The target is an adhesin-like protein from Methanobrevibacter.

Target sequence: MPDISDSIVSGDSDYNEAVDLLNDKNYDESKNKAISASNNFNKSISQLSGIKDNFTSNTNDVYKSYVNTLLEELKLKMNATGDLLEAIDYYKNYQNSTGNSYASEANEFMNDALEFQNVRNGLVKDNPDLFK

Starting minibinder: SAEERRKRRLEAVRRAAEAGSISPEVQAILEEGATILEIVEESEDGGEVEVLYSFRLQRYLAEETGKERLTREEALAAIRRVLERVAS

Predicted complex (target, then binder):
């Protein structure tokens, strides 16, 4: 999982940078970072979906739960990133009310993702031998 | 002014990081928080503005408050509280 972890970390970093840039009204740079975040999250989703497709009856149930929880977390982050991209475009075009709606929705998707991340972290905490 | 308050908050955060009281990661999070407060404080006379919260800031605030989810008002209050604590 090291390559998947790297792309998740990069995706989170890119999303955080895109948010900072948008709040500073740096729309073009924000959009570039949001696109990069989307690419990184999509790469991780694709890789984890492949892992899920290879589950068998012998695959550890906690590991299955971890992968499924992480997939849900990342899909929510993708939804947030999509809303961020819309917000950027609308703010750049002076459509602030519509931009605010997408920004609010992006924040909600990220809050939803945090709930799944907490579940995922609980699986790691409760199963230290499995996640060494 | 909102700009002056942001500058004081950033200075306090920088001092805390130099003193080793907060990590570089927390420093970046609190600098984002100071920018968010500036945006909100600038708009208080002109109307409501929505700000975007980074994932790292949302996670940090959830941990700081012990809540799984914060409203906008709760998030802003938590940001103010942490920045005031850092400045003290």
């Amino acid at each position: 999982m090291p390559d998947i972890s790297d792309s998740i970390v990069s995706g989170d970093s890119d999303y955080n940078e895109a948010v900072d840039l948008l709040n500073d009204k740096n729309y073009d740079e924000s959009k570039n970072k949001a696109i990069s975040a989307s690419n990184n999250f999509n790469k991780s989703i694709s890789q984890l979906s492949g892992i899920k497709d290879n589950f068998t009856s012998n695959t550890n149930d906690v590991y299955k739960s971890y992968v499924n929880t992480l997939l849900e977390e990342l899909k929510l982050k993708m939804n947030a990133t999509g809303d961020l991209l819309e917000a950027i475009d609308y703010y750049k075009n002076y459509q602030n009310s519509t931009g605010n709606s997408y920004a609010s929705e992006a924040n909600e998707f990220m809050n939803d993702a945090l709930e799944f991340q907490n579940v995922r972290n609980g699986l790691v905490k409760d199963n230290p031998d499995l996640f060494k | 002014s909102a700009e002056e308050r942001r500058k004081r908050r950033l200075e306090a955060v920088r001092r805390a990081a130099e003193a080793g009281s907060i990590s570089p990661e927390v420093q970046a999070i609190l600098e984002e928080g100071a920018t968010i407060l500036e945006i909100v404080e600038e708009s208080e006379d002109g109307g409501e503005v929505e700000v975007l919260y980074s994932f790292r800031l949302q996670r940090y605030l959830a941990e700081e408050t012990g809540k799984e989810r914060l409203t906008r008002e709760e998030a802003l209050a938590a940001i103010r509280r942490v920045l005031e604590r850092v400045a003290s």

All structures and binding outcomes here were computed, not measured.

The first step was E32S, and the variant was predicted to associate with the target less readily than the starting design, which was kept. Glu32, in the binder's second helix, sat close to the target's Asp20. Serine removed that pairing of negative charges, yet the variant could not be placed reliably on the target, and the contacts didn't explain why.

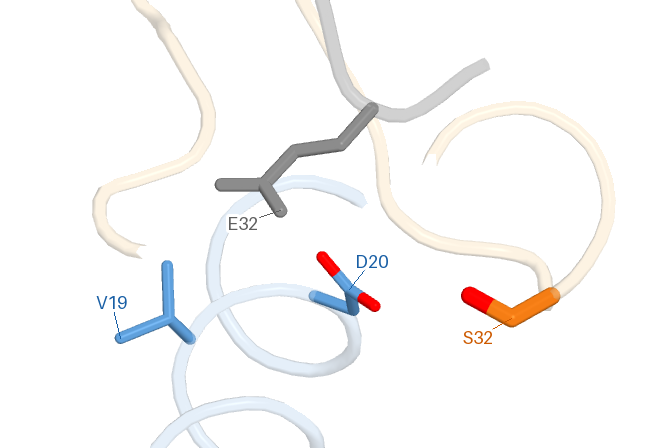
E32S overlaid on the earlier pose near target Val19 and Asp20, with the old side chain gray, the new one orange and target residues blue. The close-ups each come from a single predicted structure, whose polar contacts are dashed; the text goes by what most predictions agree on, which may be fewer bonds.

Next came S54P+R59Q+E68T, and the computed call was favorable. In the loop leading into the binder's third helix, Pro54 lay against target Asn16 and Val19 as serine had, perhaps with a stiffer backbone. Within that helix, Arg59 had rested on target Leu114, whereas Gln59 hydrogen-bonded to Gln117. In the following loop, Thr68 only brushed target Leu114 and Glu115, but it removed a negative charge from beside that glutamate.

Elsewhere, the binder's Gln58 traded a hydrogen bond to the backbone of target Asn111 for bonds to that residue's side chain and the Asn107 backbone. Binder Glu32 moved against target Asp20, and Arg56 lost its salt bridge to that aspartate. No single mutation could be credited, and all three went into the best design so far.

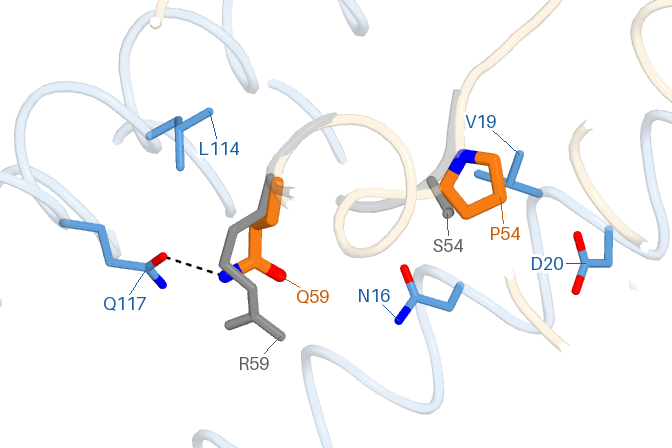
S54P and R59Q with target Asn16, Val19, Asp20, Leu114 and Gln117.

What E32M produced on that background was weaker predicted binding, so it was dropped. Methionine took away the binder charge pressing against target Asp20, but offered the carboxylate no good hydrogen-bonding partner. No dependable pose emerged, and once again removing the charge was not enough.

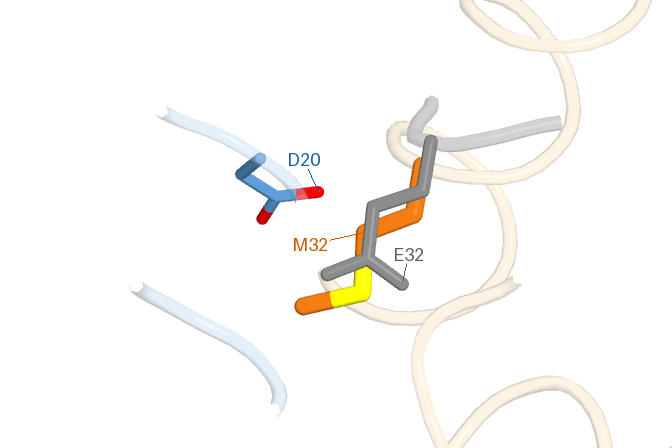
E32M beside target Asp20.

P54R+R56Y appeared strongly detrimental to predicted binding and was discarded. The binder's Pro54 had fitted against target Asn16 and Val19, with Arg56 also leaning on Asn16. The variant's position on the target was uncertain. Arginine may have been too large for the proline's spot, and tyrosine removed a positive charge near target Asp20, but the two effects could not be separated.

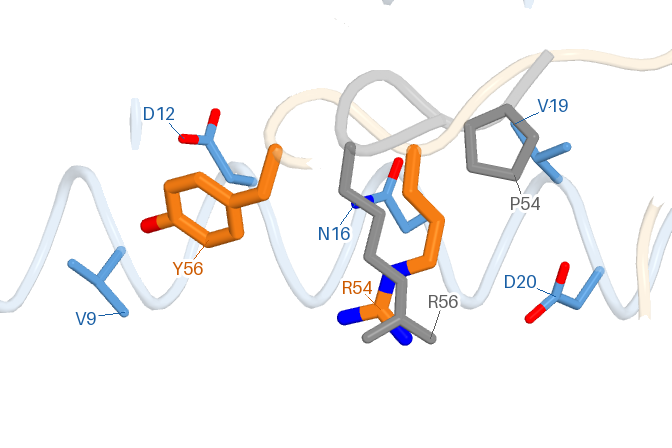
P54R and R56Y with target Val9, Asp12, Asn16, Val19 and Asp20.

In the F55Y variant, the modelled interaction with the target was strengthened. Phe55, at the start of the binder's third helix, had nestled among target Lys77, Met110, Leu114 and Gln117 while its backbone hydrogen-bonded to Asn16. Tyrosine kept all of that and added a hydrogen bond to Gln117. The likely reading was that this site suited an aromatic ring with a polar tip, and the variant became the best design so far.

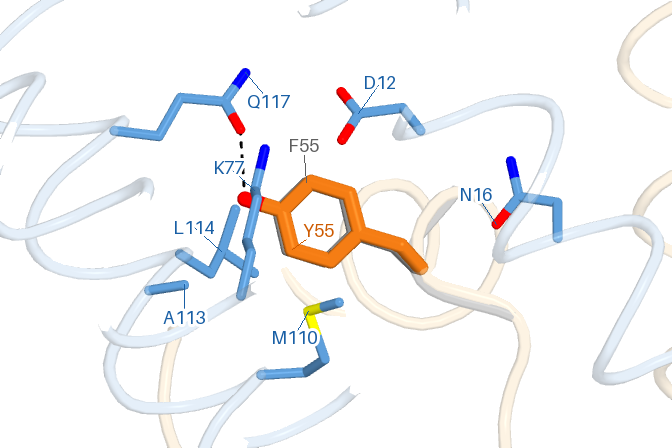
F55Y among target Asn16, Lys77, Met110, Leu114 and Gln117.

The E32S+E48D variant was predicted to associate far more readily than the best design so far, and replaced it. Where the binder's Glu32 had crowded target Asp20 with a like charge, Ser32 donated a hydrogen bond. Binder Arg56 regained its salt bridge to Asp20, and Thr35 settled against target Asn23. Loop residue Glu48 had only grazed target Asn100, and Asp48 made no lasting contact.

The contacts suggested a better arrangement around Asp20. However, E32S alone had scored worse on the starting design, so the gain may have depended on E48D, on the mutations adopted in between, or on both.

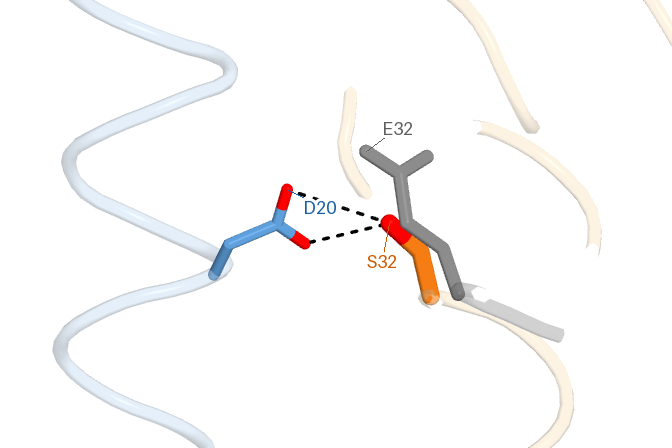
E32S next to target Asp20.

R56E was evaluated next, and the computed call was strongly unfavorable. Glu56, in the binder's third helix, still touched and hydrogen-bonded to target Asn16, but the backbone bond to that residue and the salt bridge to Asp20 were gone. Binder Thr35 also left target Asn23. An earlier step had improved despite losing this salt bridge, so putting a negative charge near Asp20 probably added to the damage. Arginine stayed.

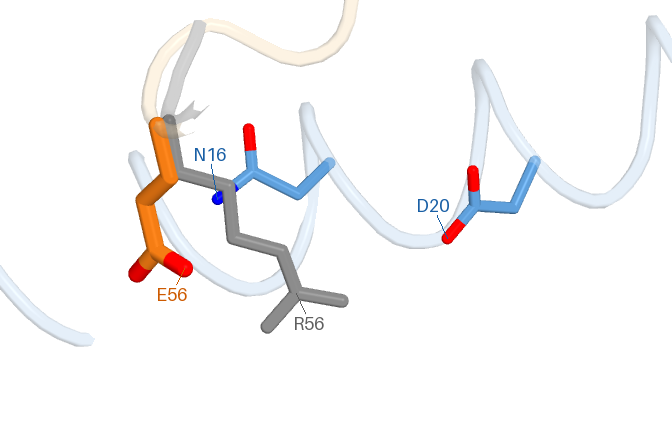
R56E with target Asn16 and Asp20.

What Y53F produced was essentially unaltered predicted binding. This binder loop residue lay against target Asn107 and hydrogen-bonded to it through the backbone, and phenylalanine did both as well. The hydroxyl seemed to contribute little here, in contrast to position 55. With nothing gained, Tyr53 was retained.

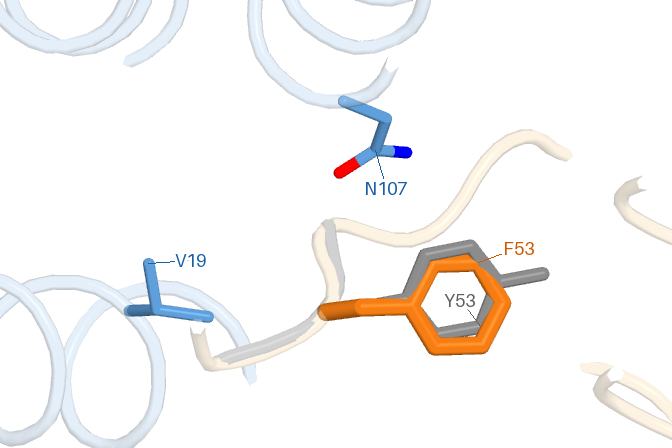
Y53F near target Val19 and Asn107.

P54L appeared highly detrimental in the prediction and was not kept. Leucine still touched target Asn16 and Val19, and reached Asp20 too. But the binder lost the salt bridge from Arg56 to Asp20, the contact of Thr35 with Asn23 and the hydrogen bond from Gln58 to the Asn107 backbone. A larger, greasy side chain apparently intruded on the polar arrangement around Asp20, and the loop may also have missed proline's rigidity.

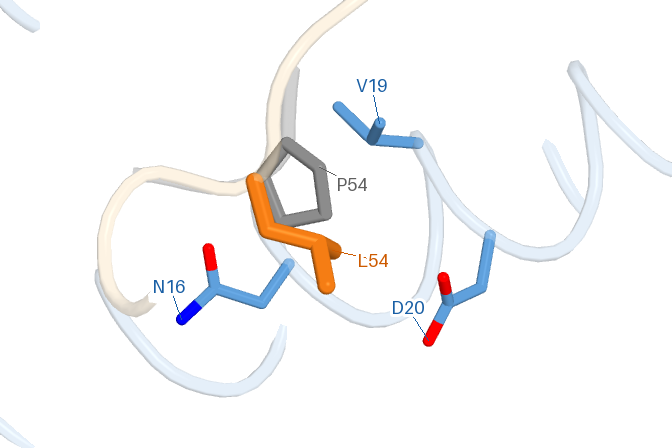
P54L against target Asn16, Val19 and Asp20.

In the I36E+Q59N variant, the modelled interaction was greatly weakened, and neither mutation was adopted. Ile36, in the binder's second helix, had been in marginal contact with target Asn23, while Gln59 had hydrogen-bonded to target Gln117. No trustworthy complex was obtained. Asparagine may have been too short to reach Gln117, or glutamate may have been unwelcome near the target's acidic Asp20 and Asp24.

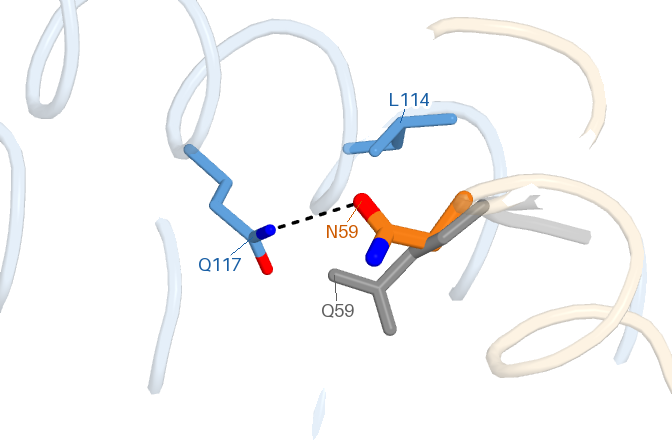
Q59N with target Leu114 and Gln117.

With T35I+L52A+Q58F, the binder was expected to associate far less readily than the best design so far, which stood. Its Thr35 had touched target Asn23, and Gln58 had hydrogen-bonded to Asn107 and Asn111. Loop residue Leu52 had covered target Val19 and Ala103 while its backbone bonded to Asn23. Alanine would leave much of that hydrophobic patch uncovered, a plausible cost, but with three mutations and no settled pose the cause remained open.

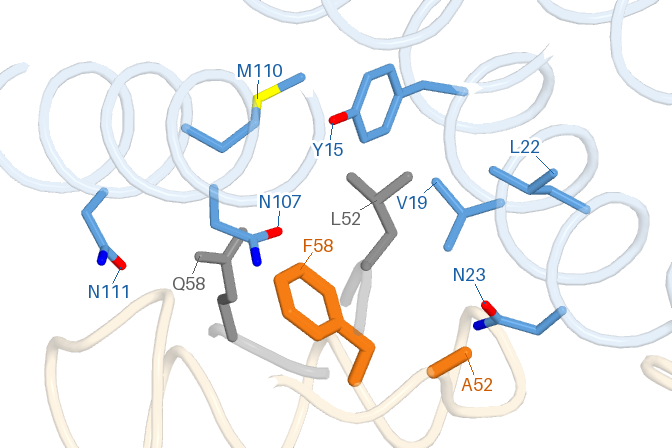
L52A and Q58F overlaid on the earlier pose, with target Val19, Leu22, Asn23, Asn107 and Asn111.

For I39H+Y53E+Q58A, the computed call was strongly unfavorable, and the set was rejected. The binder's Ile39 had rested against target Asn23 from the second helix, Tyr53 had lain against Asn107, and Gln58 had bonded to Asn107 and Asn111. The variant could not be docked convincingly. Removing both the ring and the amide may have stripped too much from around Asn107, though histidine could also have contributed.

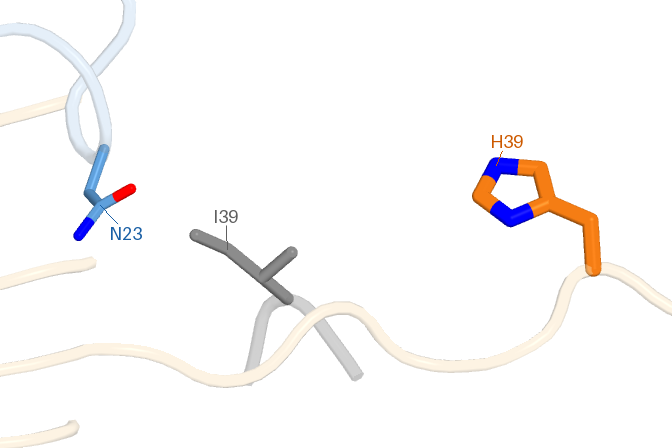
I39H overlaid on the earlier pose beside target Asn23.

What A62W produced was much weaker predicted binding, so alanine stayed. Ala62, in the binder's third helix, had only skimmed target Leu114, and tryptophan reached over to Asn118. That new contact did not account for the drop. One possibility was that the large ring fitted poorly where the helix approached the target.

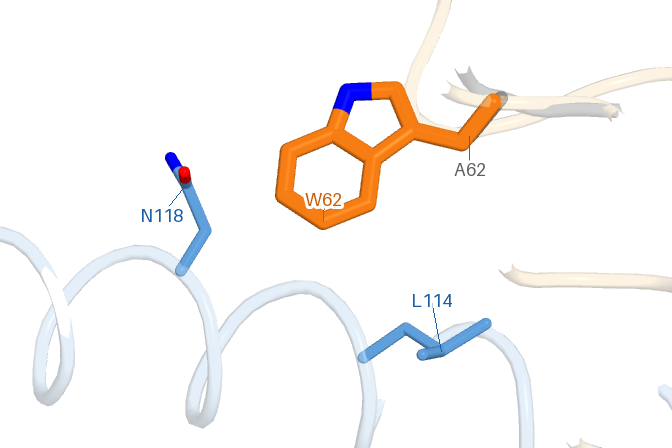
A62W near target Leu114 and Asn118.

Q58W appeared roughly inconsequential for predicted binding and was not carried forward. The binder's Gln58 had hydrogen-bonded to the backbone of target Asn107 and to Asn111, and tryptophan lay against those same residues instead. Broad surface contact seemingly made up for the lost bonds. This suggested that losing glutamine was not, by itself, the explanation for the two earlier triple mutants.

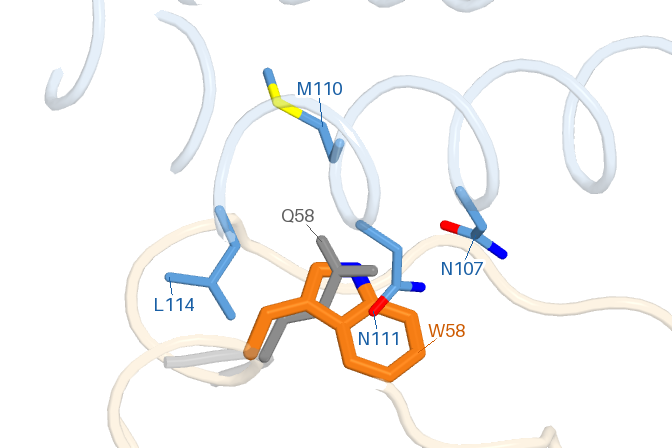
Q58W with target Asn107, Met110, Asn111 and Leu114.

In the I39A+T68V variant, the modelled interaction was weakened, and the best design so far was unchanged. Binder Ala39 no longer held Ile39's contact with target Asn23. Thr68 by this point sat against target Leu114 and Glu115 and hydrogen-bonded to Asn118. Valine, similar in shape but lacking the hydroxyl, kept the packing and lost the bond. Either loss could have been responsible.

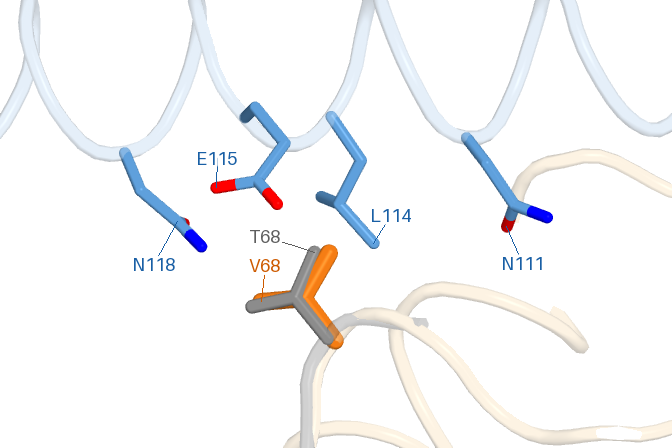
T68V among target Asn111, Leu114, Glu115 and Asn118.

The V51Q+L52S+T68H variant was predicted to associate much less readily and was set aside. The binder's Val51 had bonded to target Asn107 through its backbone, Leu52 had covered Val19 and Ala103, and Thr68 had bonded to Asn118. No clear binding mode remained. This was the second large drop involving a smaller residue at position 52, consistent with a need for hydrophobic bulk there, although neither case isolated it.

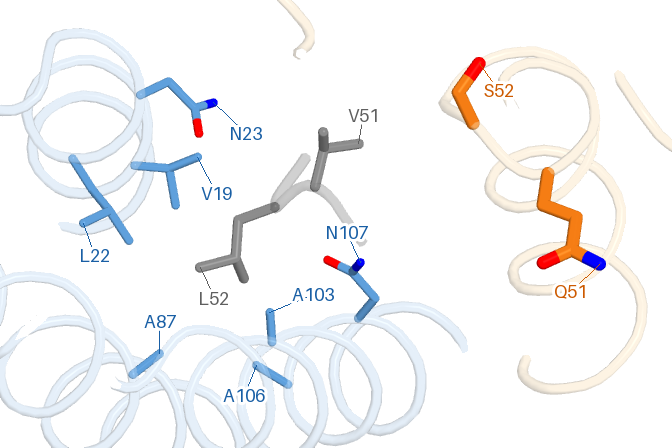
V51Q and L52S overlaid on the earlier pose, with target Val19, Leu22, Asn23, Ala103 and Asn107.

P54S+Y55F restored two starting residues, and the computed call was unfavorable. Binder Ser54 still touched target Asn16 and Val19, and Phe55 kept the ring's packing but lost the hydrogen bond to Gln117. Binder Gln58 also lost its bonds to target Asn107 and Asn111. The result agreed with the earlier gain from F55Y alone, while leaving proline's own share unresolved. Pro54 and Tyr55 were kept.

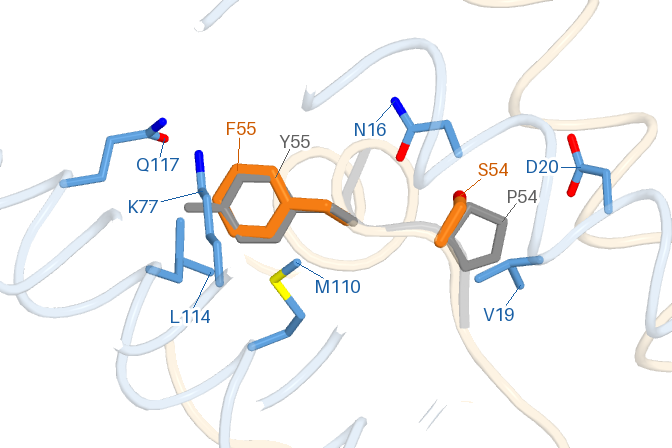
P54S and Y55F with target Asn16, Val19, Lys77, Met110, Leu114 and Gln117.

The best design overall came from the sixth step and carried E32S+E48D+S54P+F55Y+R59Q+E68T. It was predicted to bind far better than the starting design, with a confidently modelled interface.

Final sequence: SAEERRKRRLEAVRRAAEAGSISPEVQAILESGATILEIVEESEDGGDVEVLYPYRLQQYLAEETGKTRLTREEALAAIRRVLERVAS

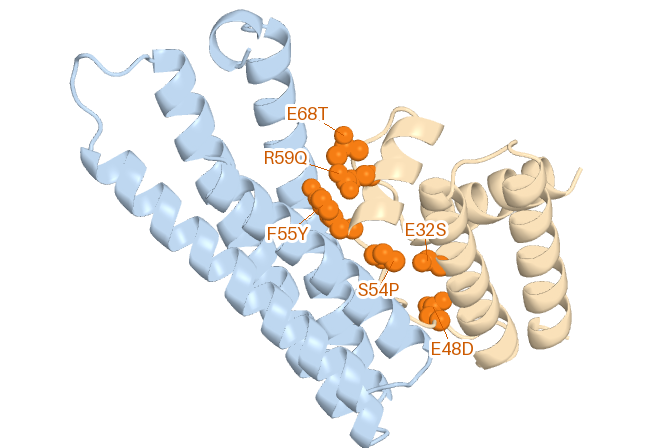
The final complex, with the target pale blue, the binder pale orange and side chains that differ from the start shown as orange spheres.

For this target, the predictions favored an interface built around binder residues 50 to 59. Glu50 and the backbones of Val51 and Tyr53 hydrogen-bonded to target Asn107, while Leu52 covered Val19 and Ala103. Either tyrosine or phenylalanine served at 53, and a compact residue, proline in the best design, suited 54. Tyrosine was preferred at 55, filling the site between target Met110 and Leu114 and bonding to Gln117, as Gln59 also did. Position 58 accepted glutamine or tryptophan.

Around that core, the predictions favored complementing the target's acidic surface. Target Asp20 was best served by binder Arg56 together with Ser32, though the serine's benefit appeared only in combination. Binder Arg6 paired with target Asp24, and Arg69 with Glu108, Asp112 and Glu115, though neither arginine was varied. Thr35 and Ile39 against target Asn23, and Thr68 bonding to Asn118, completed the edges.

The clearest things to avoid were a negative charge at 56, leucine at 54 and tryptophan at 62. Shrinking Leu52 also looked risky, on evidence from combined mutations only.